Designing a minibinder against a TfoX N-terminal domain protein

The target is a TfoX N-terminal domain-containing protein from the TACK group of archaea; the sequence shown may be just one domain of it.

Target sequence: MIIPRPDEKSKEFFKSLLPDEPRVTIRPMFGNISAFVNGNMFAGLFGNDLFERLSEESREELLEKEGASLLEPMKGRPMKEYVVIPKAWRRQHETARTWVIRSLDWTSELPPKKKREQPHRLSNGKTRLLSGR

Starting design, a helical minibinder of 92 residues: MDLLELLENLIIEFIEEGDLSDDEELKLYMLFEELVRILKEMIENGVSIEEFKEIMEDMFEDELEENGFNEDEIEIFRGFVEAFLPFVEKNA

Computed backbone of the complex, before any changes:
């Protein structure tokens, strides 16, 4: 099993949907790409699948459409705020763009992602991966 | 215990106990898939623990340069890999 990689057509399609705004940035993600507003991810590619962060009401509306599904990077563990748009929307640019804008608008209202402050280092400097801290 | 099952349990624990943003969580899922790929190659080809560490370090350097990982993210994900290493040694 391999991390899916987007083809060039998918990358061009995704970028074509993004509004040209200074607040929107694009970052690589293990060969995939994602778009951010105020440090919060709102849309991206997972392989050739385009996903969007949406309000609960918008997610319910989108999930009723044929071909939409929750973003599920690991089987059985969906990222519940994110929906993959129907593949058919590759041929429906205005529809796809409308929903990217809804995603951007919703996500832009969220609190900005705070940069992690370095905690004061523990005296031993150890990472607490398995201890739950 | 199967190494793949152990790796799945560790990533789930890390996600549930970590204070990860959504993009960090997605990156961790992608890291998991890379680790599965590398493990399968190691099992088939008998790669040493030192070679595994080197492959992982090279991957983190590439991700830092090319894929937008910051140093805090690299340290967090390196901690995840270090927790897994003893089990790789035991089963390699």
């Amino acid at each position: 099993m391999i991390i899916p990689r987007p083809d060039e057509k998918s990358k061009e399609f995704f970028k074509s949907l993004l509004p040209d705004e200074p607040r929107v940035t694009i970052r690589p993600m293990f060969g995939n790409i994602s778009a951010f507003v105020n440090g919060n991810m709102f849309a991206g590619l997972f392989g050739n699948d385009l996903f969007e962060r949406l309000s609960e009401e918008s997610r319910e509306e989108l999930l009723e459409k044929e071909g939409a599904s929750l973003l599920e990077p690991m089987k059985g563990r969906p990222m519940k705020e994110y929906v993959v748009i129907p593949k058919a929307w590759r041929r429906q640019h205005e529809t796809a763009r409308t929903w990217v804008i809804r995603s951007l608008d919703w996500t832009s209202e969220l609190p900005p992602k705070k940069k992690r402050e370095q905690p004061h280092r523990l005296s031993n400097g150890k990472t607490r991966l398995l201890s739950g801290r | 215990m199967d190494l793949l099952e152990l790796l799945e349990n560790l990533i789930i624990e890390f996600i549930e106990e970590g204070d990860l943003s959504d993009d960090e969580e997605l990156k961790l899922y992608m890291l998991f898939e890379e680790l599965v790929r590398i493990l399968k190659e190691m099992i088939e080809n008998g790669v040493s623990i030192e070679e595994f560490k080197e492959i992982m370090e090279d991957m983190f350097e590439d991700e830092l340069e090319e894929n937008g990982f910051n140093e805090d993210e690299i340290e967090i994900f390196r901690g995840f890999v270090e927790a897994f290493l003893p089990f790789v040694e035991k089963n390699a």

The site is a hydrophobic patch that includes target M29, F30, M41, F46, M74 and M79, bordered by the positively charged target R5, R77 and K113. The binder lays its helix 2 across this patch. All structures and binding outcomes here come from computation, not measurement.

Each candidate adds a few substitutions to the best design so far. Target residues are always labelled as such, and all others belong to the binder.

1. For binding to the target, I11Y with G68N and E73I is predicted to be detrimental. In helix 1, Y11 rests on target M74, which I11 only grazes. Loop residue N68 stays at the fringe, and position 73 has no stable contact in either form. The binder shifts, losing the salt bridge from E16 to target R77 and the packing of M30 on target F46. These losses may outweigh the local gain, and the starting design is kept.

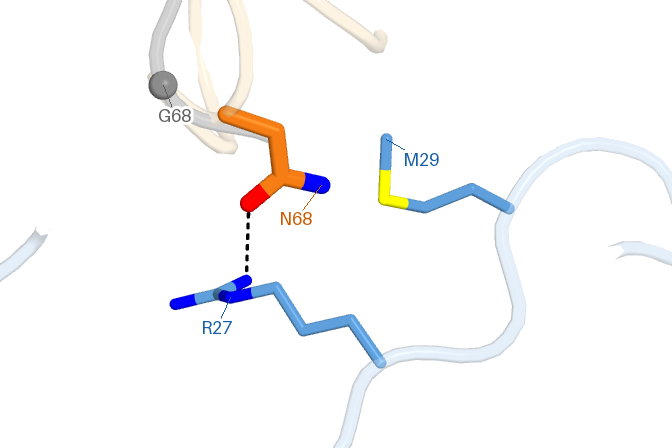
G68N near target R27 and M29, with the old binder laid onto the new pose, the old side chain gray, the new one orange and target residues blue. In every panel, a dashed line is a polar contact in that particular model; some don't hold up in repeat predictions, and the text doesn't count them.

2. In silico, the affinity of the Y29R, D72E, F80A variant declines sharply relative to the starting design. Like the tyrosine, R29 in helix 2 lies against target P73, M74 and M79, and it adds a hydrogen bond to the backbone of target R77. However, the pose moves and the salt bridges to target R77 and K113 break. Positions 72 and 80 in helix 4 make no lasting target contact, although removing the F80 ring could loosen the binder's own fold.

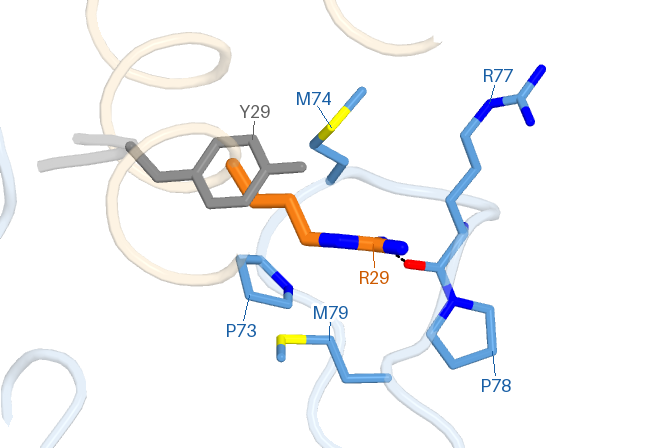
Y29R beside target P73, M74, R77, P78 and M79.

3. With E24R, Y29L and I76E, the binder is predicted to underperform the starting design by a wide margin. The model cannot place it reliably, so only the old contacts can guide us. Y29L removes the ring that covers target P73, M74 and M79, while E24 and I76 have no steady partner on the target. The lost ring or the altered charges could each contribute.

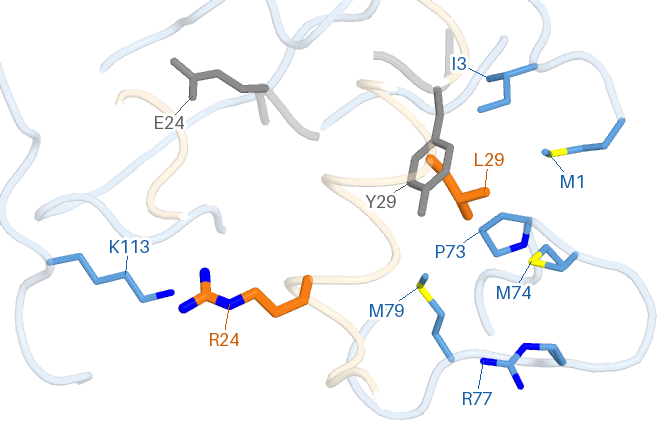
Y29L and E24R with target M1, I3, P73, M74, R77, M79 and K113.

4. The next candidate carries L20Q, L26E and N67W; binding drops steeply, per the model. Again no trustworthy pose emerges. In the starting design, L26 of helix 2 sits among target M41, F46 and F51, where burying a carboxylate would probably be costly. Loop residue N67 hydrogen-bonds to the backbone of target F30, an arrangement that tryptophan may not reproduce. L20 has no regular target contact to lose.

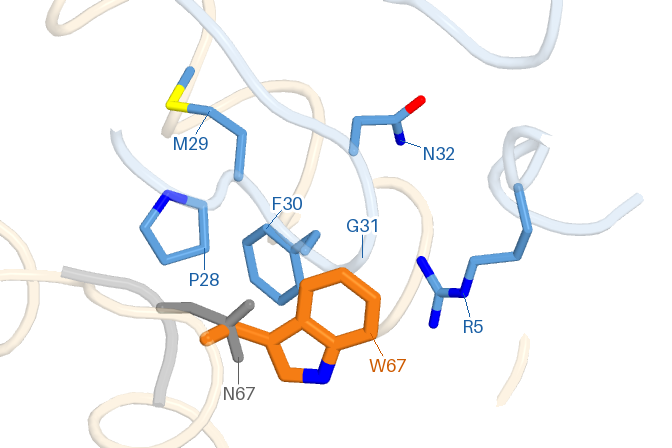
N67W, laid onto the earlier design's pose, near target R5, P28, M29, F30, G31 and N32.

5. The binder is changed by L31N, E66F and F69W. What follows is a large predicted impairment, with the binder's placement left uncertain. Beforehand, L31 in helix 2 and F69 in a loop both press on target F30, while E66 only brushes target P28. Making one partner of target F30 polar and another bulkier plausibly spoils the fit around that ring.

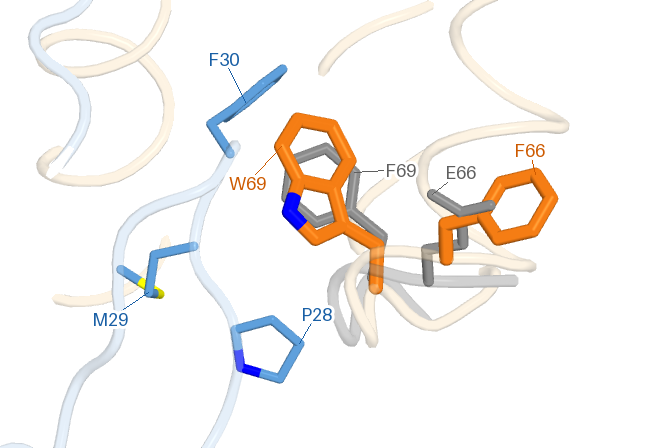
F69W and E66F, laid onto the earlier design's pose, with target P28, M29 and F30.

6. Together, K27V, Y29L and E63W are computed to be detrimental to binding. The short V27 gives up the lysine's packing on target M29, and L29 keeps target P73 and M74 but no longer reaches target M79. In helix 3, W63 covers target M29 as well as target F30, yet the binder shifts and both L26 and M30 leave target F46. Added bulk on helix 3 apparently cannot make up for a poorer fit along helix 2.

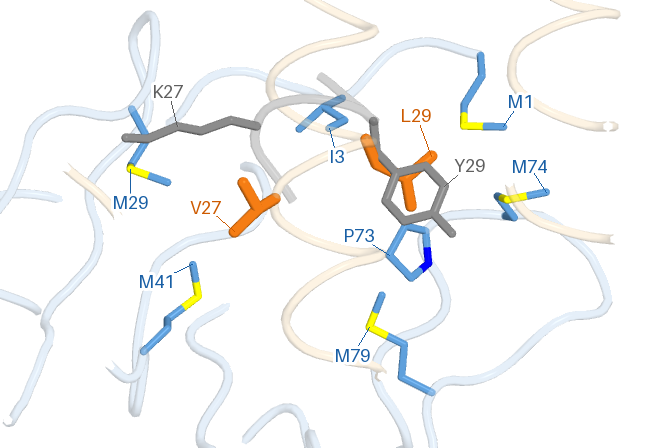
Y29L and K27V among target M1, I3, M29, M41, P73, M74 and M79.

7. In silico, the affinity of the I12V, D23E, E33N variant improves greatly over the starting design. One methylene longer than aspartate, E23 keeps the salt bridge to target K113, adds another to target R53, and meets target M41 through packing and a hydrogen bond to its backbone. Farther along helix 2, E33 merely rests on target I3, whereas neutral N33 also bonds to that residue's backbone and touches target I2 and F46. V12 contacts target R77 as I12 does. Longer reach at 23 and loss of a charge beside nonpolar groups at 33 are both plausible causes, but neither is tested alone. All three substitutions are carried forward.

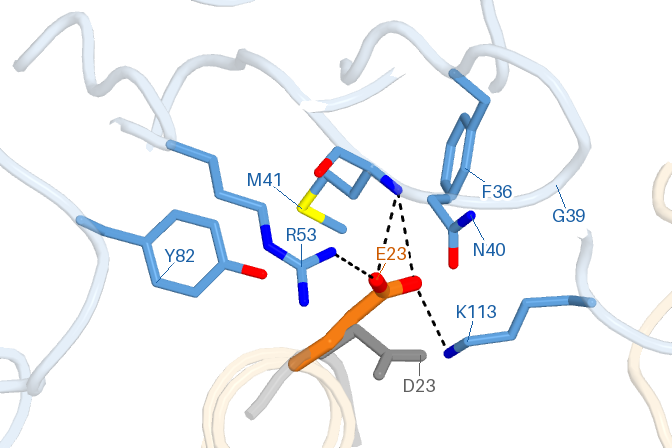
D23E, with the old binder laid onto the new pose, among target F36, G39, N40, M41, R53, Y82 and K113.

8. With K27A, N33W and N67Y, the binder is expected to underperform the best design so far. In that design, the long stem of K27 lies across target M29, F36 and M41, a surface alanine cannot cover. W33 retains the asparagine's packing and adds target M1, but its hydrogen bond goes to the backbone of target P73 instead of target I3. Y67 settles on target P28. The pose shifts, and the new aromatic contacts seem not to repay what is lost.

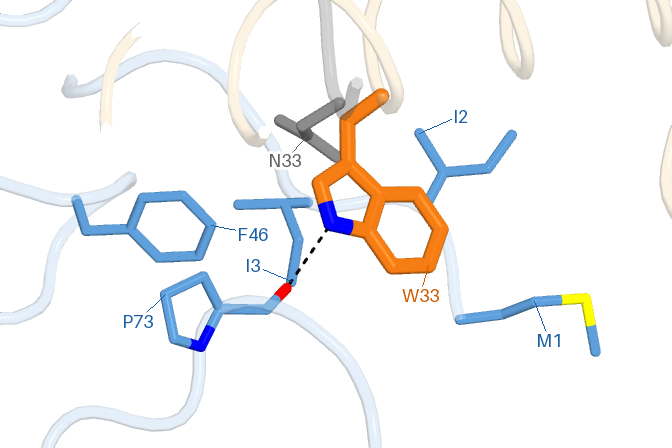
N33W beside target M1, I2, I3, F46 and P73.

9. E16M and E23K come next; modelled binding falls sharply. M16 still touches target R77 but cannot form the glutamate's salt bridge. K23 loses the bridges to target R53 and K113 and the bond to the backbone of target M41, and it puts a positive charge next to target K113. The result suggests that the site's basic rim favors acidic partners, though the two substitutions cannot be weighed separately.

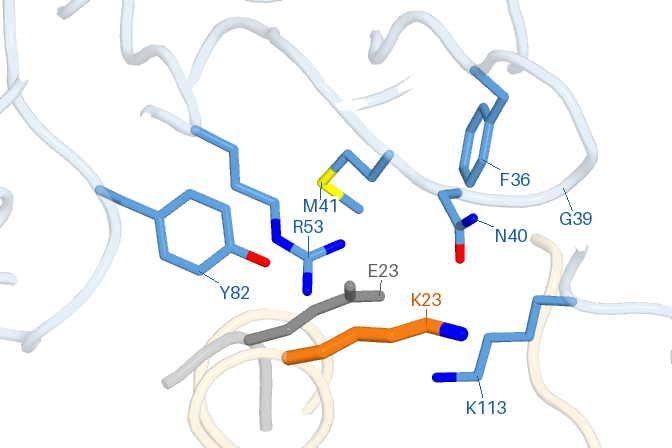
E23K among target F36, G39, N40, M41, R53, Y82 and K113.

10. The binder is changed by E34K and E63K, and the predicted consequence is impaired binding. Both lysines still lean on target F30, as the glutamates do. What disappears is polar: the salt bridge from E34 to target R5 and the hydrogen bond from E63 to the backbone of target F30. Either kind of side chain offers a hydrocarbon stem, so the difference probably lies in the charged tips.

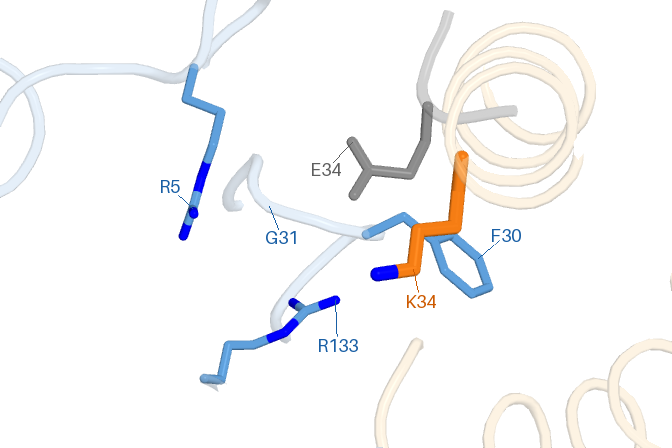
E34K with target R5, F30, G31 and R133.

11. For binding to the target, L4V with E73W is predicted to be detrimental. In helix 1, V4 packs against target I2, which L4 hardly reaches. W73 loses the glutamate's marginal contact with target K113 and finds no replacement. These small local changes do not explain the result. The binder also moves, parting F77 from target F30 and I74 from target R116, so the cost may be indirect.

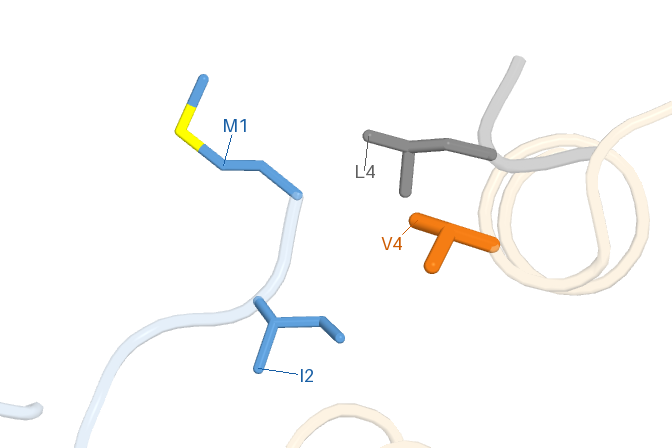
L4V next to target M1 and I2.

12. In silico, the affinity of the F32K, N33V variant declines greatly relative to the best design so far. F32 packs against target M1, whereas K32 only skims target M1 and M74. V33 stays on target I2 and I3 but loses target F46, and its side chain cannot hydrogen-bond to the backbone of target I3. Glutamate, tryptophan and valine at 33 all lack that bond, which points to a role for the amide, although each comparison includes other substitutions.

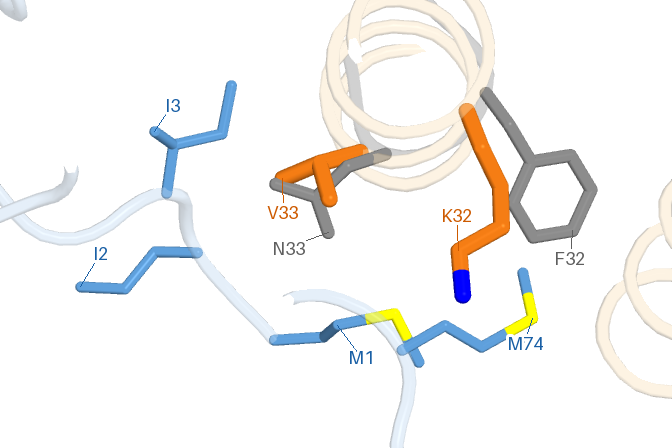
N33V and F32K, with the old binder laid onto the new pose, near target M1, I2, I3 and M74.

13. With G68D and N70T, the binder is predicted to outperform the best design so far. Both positions lie in the loop between helices 3 and 4, where the old residues make only glancing contact. D68 now forms a salt bridge with target K115, and T70 rests on target K113. An acidic loop should suit the basic stretch from target K113 to R116. Packing also grows elsewhere, including M59 on target F30, so the bridge may be only part of the reason. Both substitutions are carried forward.

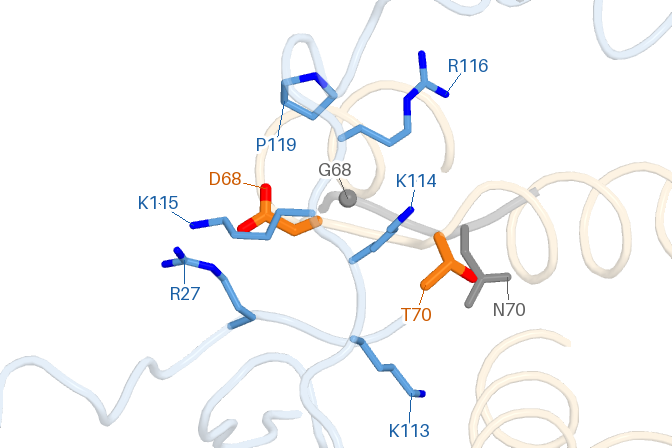
G68D and N70T with target R27, K113, K114, K115, R116 and P119.

14. D22F and K27H are tried together; binding drops steeply, per the model. Near the start of helix 2, D22 lies along target M79 to Y82 and hydrogen-bonds to the backbone of target K80 and E81. F22 keeps only packing on target E81 and Y82. H27 holds target M29 but loses the lysine's reach to target F36 and M41. The bulky ring at 22, the shorter reach at 27, or both may be responsible.

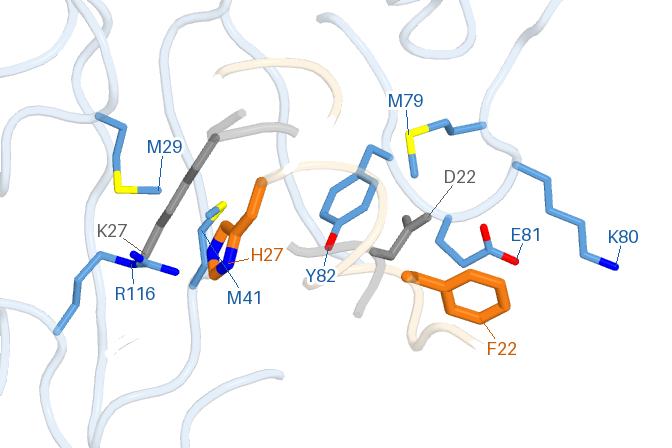
D22F and K27H among target M29, M41, M79, K80, E81, Y82 and R116.

15. The binder is changed by D22P and E66L, with no net effect on predicted binding. P22 touches only target E81. It loses the aspartate's hydrogen bonds but removes a negative charge beside that glutamate, and neighboring E23 gains a backbone hydrogen bond to target Y82. In helix 3, L66 keeps the packing on target P28. The bonds of D22 thus appear replaceable, which turns suspicion in candidate 14 toward phenylalanine's bulk or K27H. Neither substitution is kept.

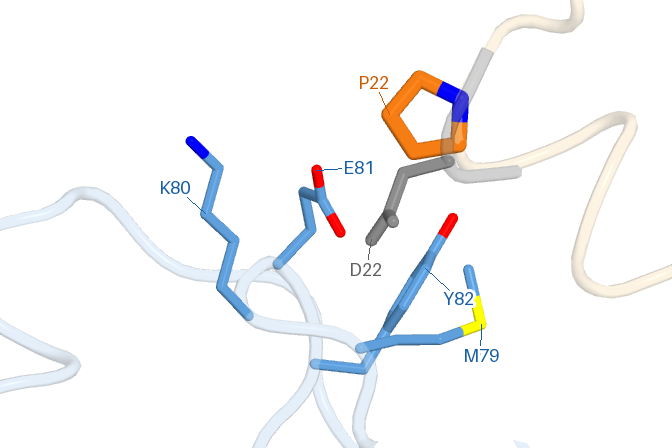
D22P beside target M79, K80, E81 and Y82.

16. For binding to the target, F60L with L64I and E65A is computed to be neutral. All three lie in helix 3. L60 retains target F30 but lets go of target L129. Positions 64 and 65, previously without stable contacts, approach target R116, and I64 makes a backbone hydrogen bond to it. Meanwhile D68 loses its salt bridge to target K115. Gains and losses appear to cancel, and the best design so far stands.

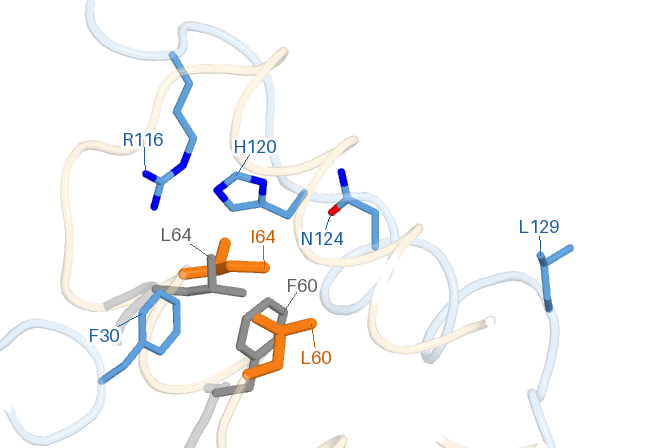
F60L and L64I with target F30, R116, H120, N124 and L129.

The best design overall is candidate 13, which carries I12V, D23E, E33N, G68D and N70T. It is predicted to bind far better than the starting design, and its interface is modelled with confidence.

Final sequence: MDLLELLENLIVEFIEEGDLSDEEELKLYMLFNELVRILKEMIENGVSIEEFKEIMEDMFEDELEENDFTEDEIEIFRGFVEAFLPFVEKNA

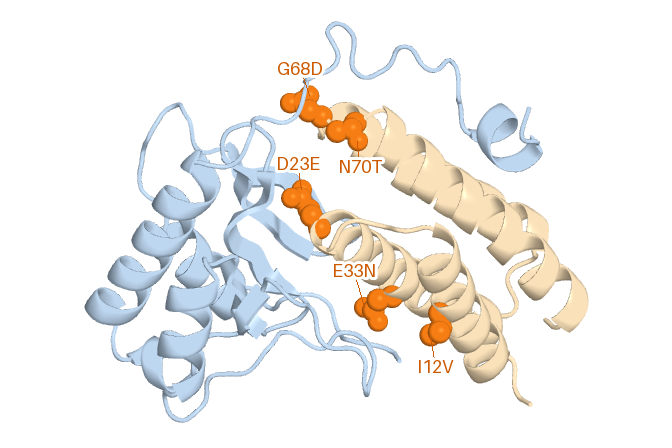
The final complex, with the target pale blue, the binder pale orange and side chains that differ from the start as orange spheres.

What does this target want from a binder? Because substitutions always come in groups, preferences at single positions are inferences. The predictions favor a helix 2 that covers the hydrophobic patch with nonpolar L26 and M30, an aromatic Y29 against target P73, M74 and M79, and a long side chain at 27 across target M29, F36 and M41. They also favor surrounding target F30 with hydrophobic residues such as L31, F69 and F77, and placing a small neutral amide at 33 to bond with the backbone of target I3.

Around the rim, the predictions favor acids: E16 for target R77, E23 for target R53 and K113, E34 for target R5, and D68, alongside T70, for the basic stretch around target K115. Proline at 22 and leucine at 60 or 66 appear tolerated in the combinations tried. The changes to avoid, by these predictions, are turning rim acids into lysines, putting charged or polar groups in place of hydrophobic contacts, shortening the side chains at 27 and 29, and adding large aromatics at the expense of existing contacts.